How does a small helical protein hold on to a surface that mixes oily side chains, exposed loop backbone and charges of both signs? That is the problem at this site on a 2'-5' RNA ligase family protein from Pelagibius sp. Burying the oily parts pays, but polar groups buried with them need partners to replace the water they lose.

The target: MTNFIVCYPQLSARNRQWIDRVRRNNDPQAEAIAPHVTLVFGFTEVERESLEEHLRERAAVQAPIAATFSALECHKGVREEAYYAYLMPARGRIALTALHDQLHRGVLADEKFGAPVYVPHVTLARSRSRAAIETLIASLTLPERGIAAVLPALTWVAADDGTIRDLAVFPFAGKPKAAHR

The starting design, a 64-residue minibinder with three helices: MSSRKRFFRRMDLIIRLYREFRRENPGSGYDYAEAFFKYIQSKYKDDPDVEELLDVLDMIFHFF

The predicted pose of the binder on its target:
């Protein structure tokens, strides 16, 4: 069983449909998991009660994150013939990066996986061809003001035996700062 | 076995191997993603499934 910590964005029906339409034909995971931003990547050996306490404590002081996804980017994977279309946040990027860093403390400190730089995103597509990803991005038109979302909670997700399940939800209960713009 | 079930079993294996790799290579200063990719590629060089395993590894680094 492999565990992840994600945020599921709250979206208008129109914006959700836009994302779902792109993902359905281009993202191998579209039928397994809803559109999401991953915060903690892949872990297997964390004591359940310690993990739940850690997530609850982080969520208790985090305000809901207002995000705007306003860019489409092609990102190369580690291996040759791995390319991704990412939906990128402008508003909310700093808050997501800070939350990611705060989550990788305590019981999750040693669970930081992969690349040295965290890139918050929603995955729309994967292909072996860079040109296919670039053609897809060029064919897409984001709404003029981007895709607005609220990230209201942390969700503990488990991947096991061909399914992905939401195991627990930790609502953000922090107070918004007055200087949010 | 379905391709989806095989994918998740490989993901679980990769994450376990990565934890072992980090324990054996503390404070290395390497880009752990690339160093671990080379480790898996070498370890499984004679395995007919090595390309699928590397593909799973790449997807984990990019997190779905």
């Amino acid at each position: 069983m492999t565990n992840f910590i994600v945020c599921y964005p709250q979206l208008s029906a129109r914006n959700r449909q836009w994302i779902d339409r792109v993902r359905r034909n281009n993202d191998p995971q579209a039928e397994a998991i809803a559109p999401h931003v991953t915060l903690v990547f892949g872990f297997t050996e964390v004591e359940r009660e310690s993990l739940e306490e850690h997530l609850r404590e982080r969520a208790a002081v985090q305000a809901p994150i207002a995000a705007t996804f306003s860019a489409l980017e092609c990102h190369k994977g580690v291996r040759e013939e791995a390319y991704y279309a990412y939906l990128m946040p402008a508003r909310g990027r700093i808050a997501l990066t800070a939350l990611h860093d705060q989550l990788h403390r305590g019981v999750l400190a040693d669970e930081k996986f992969g690349a040295p730089v965290y890139v918050p995103h929603v995955t729309l597509a994967r292909s072996r061809s860079r040109a296919a990803i670039e053609t897809l991005i060029a064919s897409l038109t984001l709404p003029e003001r981007g895709i607005a979302a609220v990230l209201p909670a942390l969700t503990w997700v488990a991947a096991d035996d061909g399914t992905i399940r939401d195991l627990a939800v930790f609502p953000f209960a922090g107070k918004p700062k007055a200087a949010h713009r | 076995m379905s391709s989806r079930k095989r994918f998740f079993r490989r993901m679980d294996l990769i994450i376990r191997l990565y934890r072992e790799f980090r324990r054996e290579n503390p404070g290395s200063g390497y880009d752990y993603a690339e160093a671990f990719f080379k480790y898996i590629q070498s370890k499984y060089k004679d395995d007919p499934d090595v390309e699928e395993l590397l593909d799973v590894l790449d997807m984990i680094f990019h997190f779905f």

Every structure and every verdict on binding here comes from computation rather than measurement. Each mutant is made from the best design so far, called the parent, and judged against it.

## Mutant 1: K5Q and H62E

The predicted effect of K5Q with H62E is negative. In the parent, K5 rests against target D161, while H62 hydrogen-bonds to target Y86 and the V78 backbone. Glutamate cannot normally donate a hydrogen bond, which may matter here, but the mutant cannot be placed reliably and neither replacement is tested alone.

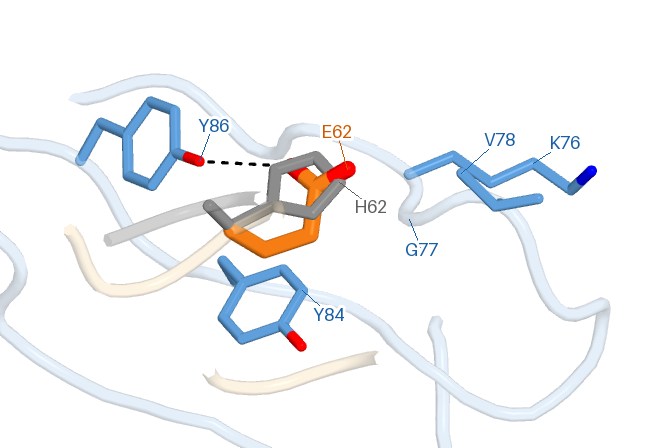
H62E, with the old side chain in gray, the new in orange, and target K76, G77, V78, Y84 and Y86 in blue. Dashes in these pictures mark polar contacts in a single prediction; the description keeps to bonds found in a majority of the models.

## Mutant 2: H62E and F63W

Pairing H62E with F63W is also predicted to be deleterious. The parent's F63 only grazes target H36 and T38. With no trustworthy model of the new complex, we cannot tell what tryptophan does there.

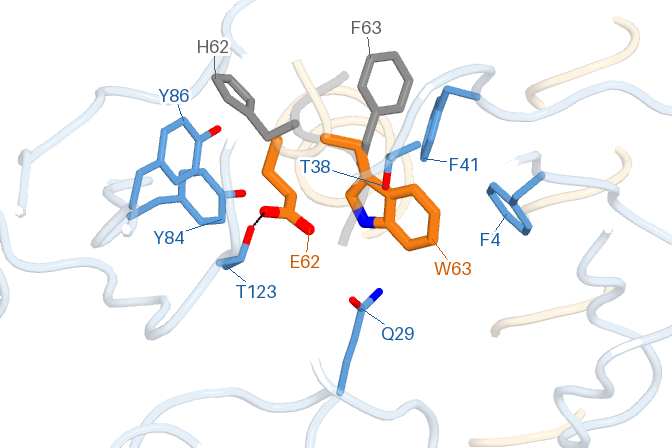
H62E and F63W near target Q29, T38, Y84 and Y86.

## Mutant 3: F61Y and H62E

The mutant carrying F61Y and H62E is expected to be a weaker binder. The parent's F61 lies against target V78, F113 and G114, and the new arrangement is again uncertain. Shared by all three mutants so far, H62E is the natural suspect.

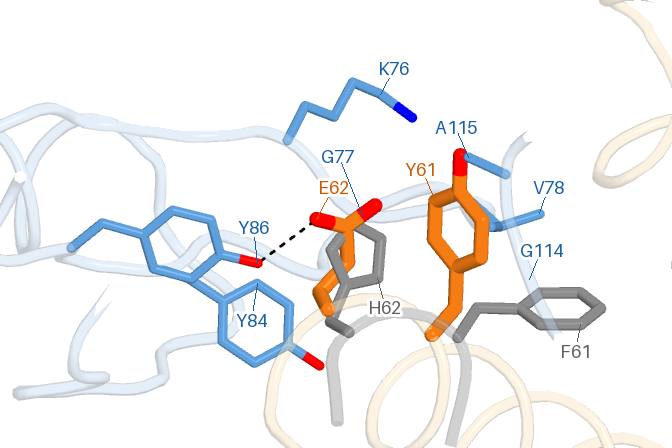
H62E and F61Y near target V78, Y84, Y86 and G114.

## Mutant 4: Y18F and F63Y

Together, Y18F and F63Y are predicted to be neutral, so the parent stays. Either ring at binder position 18 touches target F113. Y63 gains hydrogen bonds to target D27, Q29 and T123, yet these extra contacts bring no clear advantage.

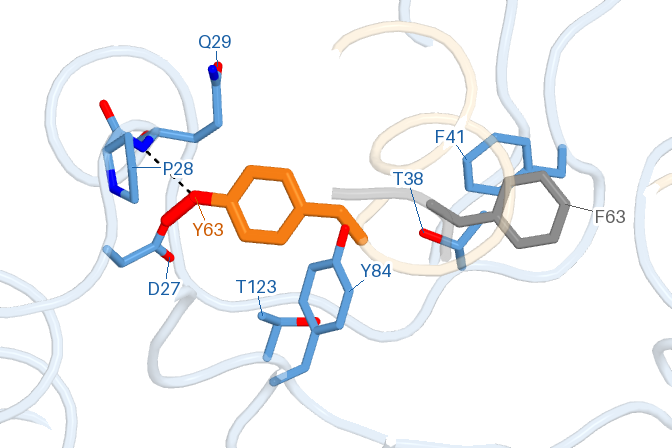
F63Y among target D27, Q29, Y84 and T123.

## Mutant 5: I15V and F63W

For I15V with F63W, the predicted effect is positive, and both are carried forward. V15 gives up target T2 but keeps G42, F43 and T44. W63 hydrogen-bonds to target D27 and nestles against P28, Q29, Y84 and R126. Its broad indole, with an NH to donate, plausibly suits this partly polar pocket, though V15 may share the credit.

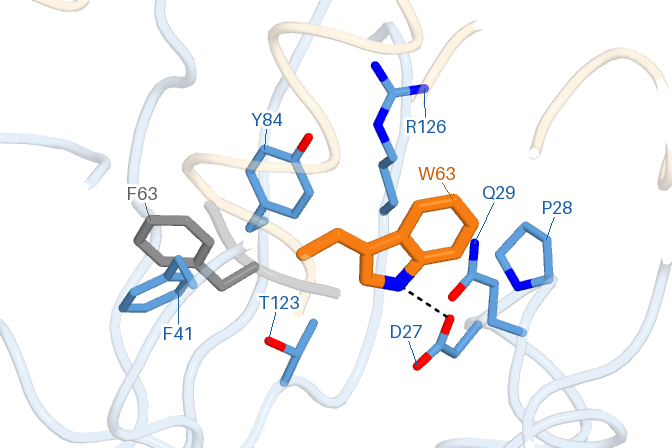
F63W among target D27, P28, Q29, Y84 and R126.

## Mutant 6: F8L and F64R

F8L plus F64R is predicted to be strongly deleterious, leaving no dependable binding geometry. The parent's F8 covers a patch including target A159 and I164, while F64 touches target F4 and I164. Shrinking one ring and swapping the other for a charge probably undermines this nonpolar packing.

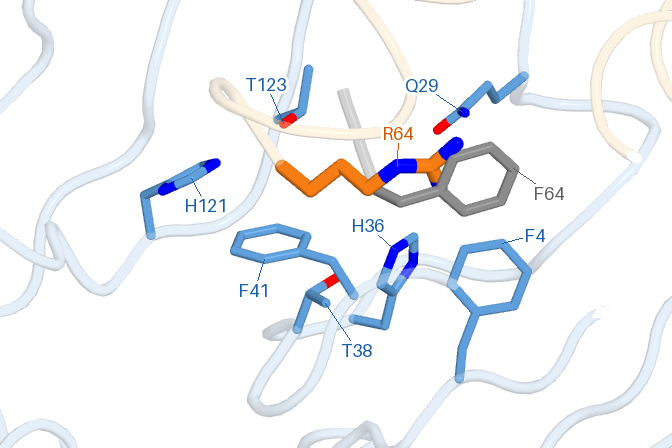
F64R near target F4, H36, T38 and F41.

## Mutant 7: R22S and E51R

With R22S and E51R, the design is expected to be a much weaker binder. In the parent, R22 hydrogen-bonds to the backbone of target D110 and K112, and E51 forms a salt bridge with target R79. The mutant's placement is unresolved, but serine is probably too short, and arginine would face a like charge.

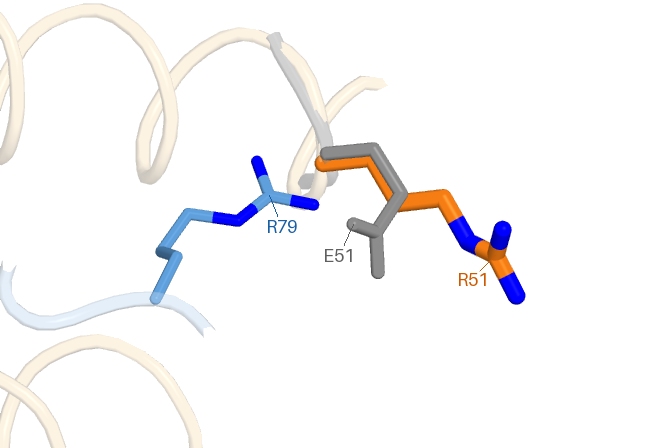
E51R beside target R79.

## Mutant 8: A33L and F61Y

The combination of A33L and F61Y is predicted to be beneficial and becomes the parent. L33 settles against target V78 and G114, which alanine hardly reaches. Y61 leaves target V78, adds F41 and A115, and hydrogen-bonds to the V117 backbone. The replacements may be complementary, with leucine covering the surface the ring vacates.

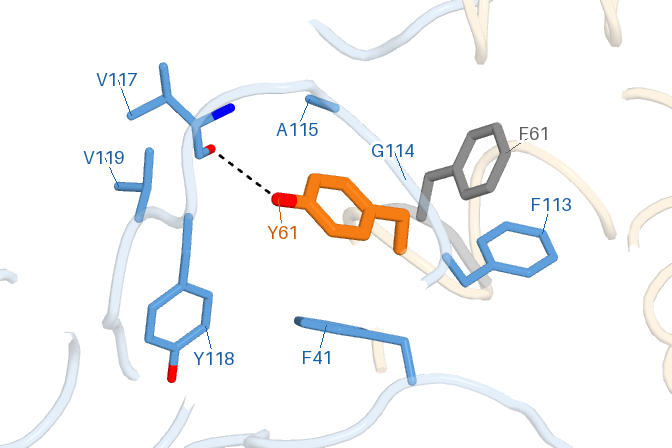
F61Y among target F41, F113, G114, A115 and V117.

## Mutant 9: F8Y and F64I

F8Y with F64I is predicted to be neutral and is not kept. Y8 retains most of the old ring's contacts. I64 loses target I33 and I164 but keeps F4 and the backbone hydrogen bond to T38. Both positions seem to tolerate chemically similar substitutes.

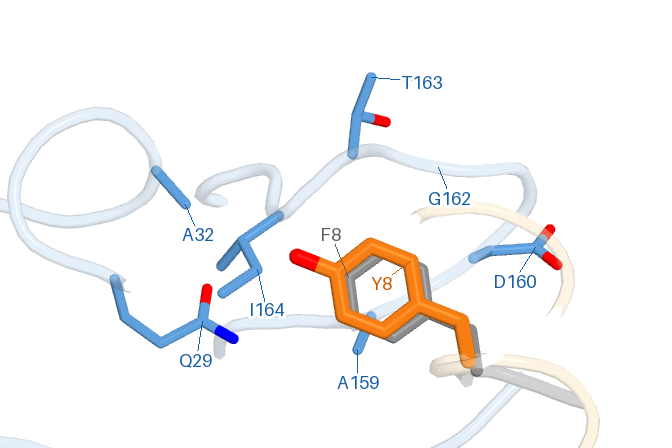
F8Y near target A159, G162, T163 and I164.

## Mutant 10: F8H and D58E

The predicted effect of F8H and D58E is strongly negative, and no convincing complex emerges. Histidine puts a smaller, polar ring where F8 meets target A159 and I164. Glutamate lengthens an acid that hydrogen-bonds to target V78, R79 and Y84 and pairs with R126. On this evidence alone, either could be responsible.

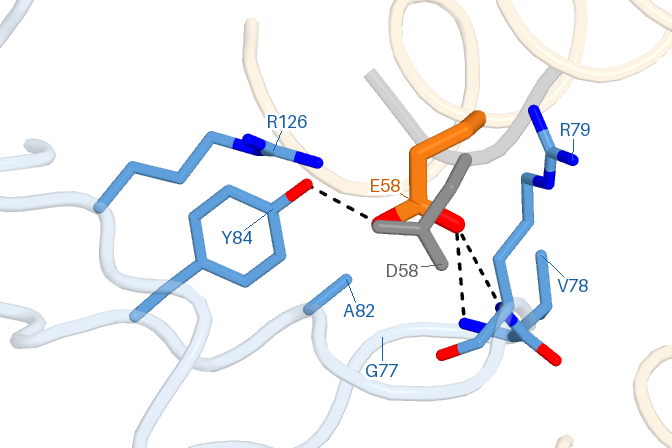
D58E near target V78, R79, Y84 and R126.

## Mutant 11: Y30E and D58E

Combining Y30E with D58E gives what is expected to be a stronger binder, and the new parent. E58 keeps the hydrogen bonds to target V78, R79 and Y84 and reaches A82, though it loses the R126 salt bridge. E30 largely lets go of target P116, while binder Y32 gains a backbone hydrogen bond with target G114. Since E58 is acceptable here, F8H looks the likelier cause of the previous setback.

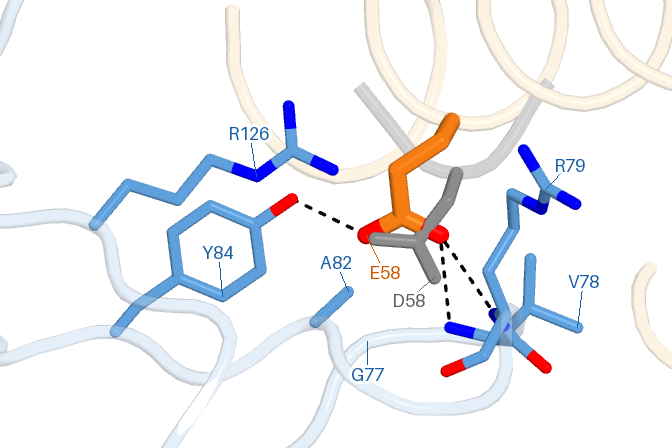
D58E with target G77, V78, R79, A82 and Y84.

## Mutant 12: R4H and L33E

R4H and L33E together are predicted to be highly deleterious. H4 still touches target G162. E33 presses against the nonpolar target V78, which leucine only brushes in this parent, so stripping water from the acid may be costly. Binder R22 also loses its bonds to target D110 and E111.

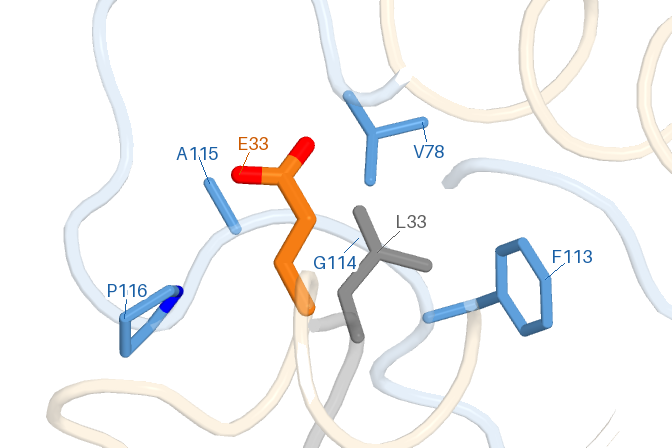
L33E near target V78, F113 and G114.

## Mutant 13: Y18W and E34K

Introducing Y18W and E34K has a large negative predicted effect. W18 engages target F113 and the K112 backbone more closely than tyrosine does, while binder position 34 stays at the fringe of target V78. These contacts do not explain the drop. Elsewhere, binder R22 loses target E111 and binder Y32 loses target G114, which may contribute.

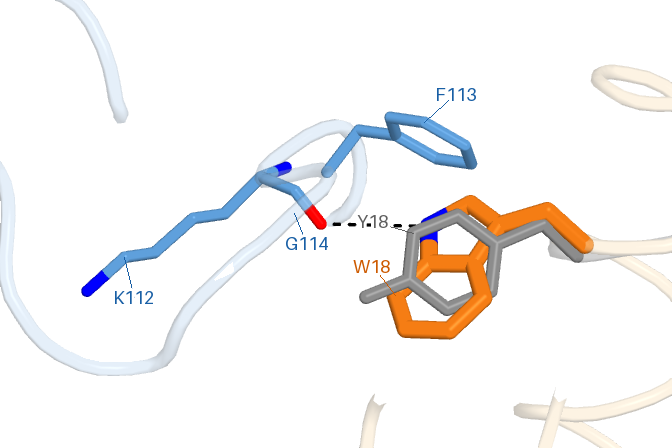
Y18W beside target K112, F113 and G114.

## Mutant 14: I60A and W63F

The I60A and W63F mutant is expected to be a far weaker binder. A60 no longer reaches target F4. F63 still touches target Q29 but loses the D27 hydrogen bond and contact with P28, Y84 and R126. Both replacements remove bulk, probably leaving the interface underfilled.

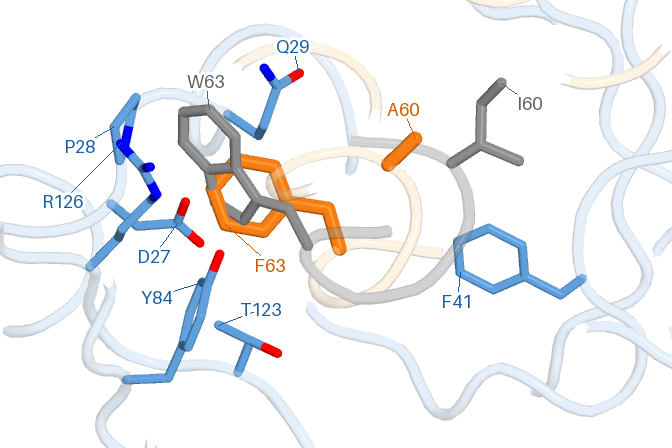
W63F and I60A with target D27, Q29, F41, Y84 and R126.

## Mutant 15: D12N and W63E

For D12N with W63E, the predicted effect is sharply negative. N12 keeps only part of the aspartate's hydrogen bonding to target M1 and T2. E63 gains a salt bridge with target R126 but abandons D27 and P28. Apparently the new charge pair cannot repay the combined losses.

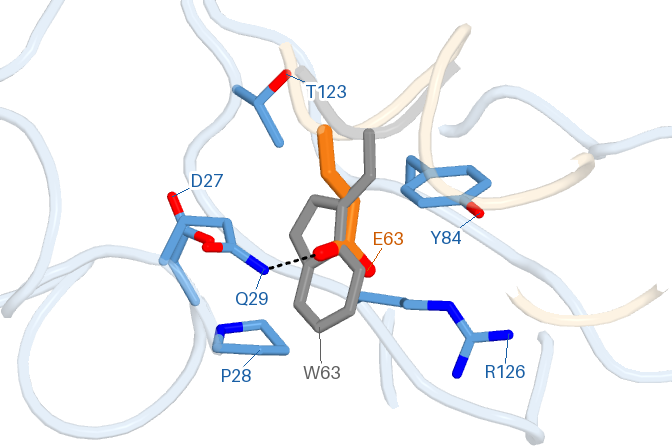
W63E among target D27, P28, Q29, Y84 and R126.

## Mutant 16: Y18F and M59F

Y18F alongside M59F is predicted to be beneficial, and both are kept. F18 sits against target F113, which the parent's tyrosine only skims, and binder Y61 regains that ring too. F59 makes only glancing contact with target Q29, where methionine rests more closely. A tighter aromatic cluster could explain the gain, but Y18F also appears in neutral mutant 4, so any benefit may depend on its context.

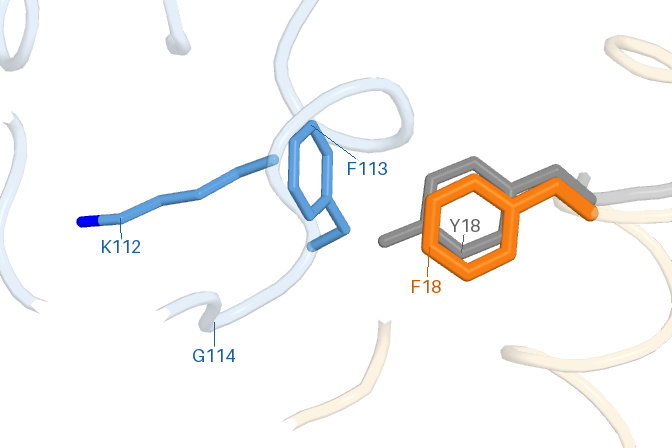
Y18F beside target K112, F113 and G114.

## What this target wants

The best design is mutant 16, expected to be a much stronger binder than the start. It carries I15V, Y18F, Y30E, A33L, D58E, M59F, F61Y and F63W.

Its sequence: MSSRKRFFRRMDLIVRLFREFRRENPGSGEDYLEAFFKYIQSKYKDDPDVEELLDVLEFIYHWF

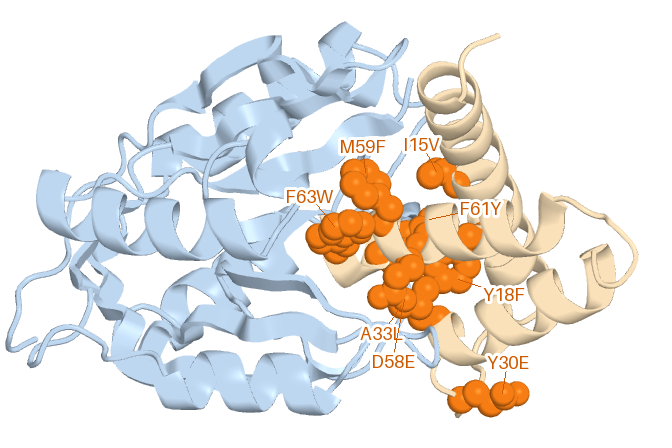
The final complex, with the target in pale blue, the binder in pale orange and side chains that differ from the start as orange spheres.

Because the replacements come in pairs, preferences at single positions remain inferences. On the binder's third helix and tail, the predictions favor a run of rings: tyrosine at 61 against target F41 and F113, histidine at 62 against target V78 and Y84, and tryptophan at 63 bonding to target D27. Sizeable nonpolar side chains at 60 and 64 cover target F4, while acids at 51, 55 and 58 engage target R79 and its loop.

On the first helix, they favor phenylalanine or tyrosine at 8 over target A159 and I164, aspartate at 12 for target M1 and T2, and valine at 15 against target G42 to T44. Phenylalanine at 18 meets target F113, and arginine at 22 reaches target D110 and E111.

The choices to avoid are those seen only in mutants predicted to be weaker, especially glutamate at binder positions 33, 62 or 63, arginine at 51 or 64, and smaller side chains at 8, 22 or 60. Overall, the predictions favor well-filled nonpolar patches with matched polar partners around them, and an extra hydrogen bond or salt bridge is no guarantee of improvement.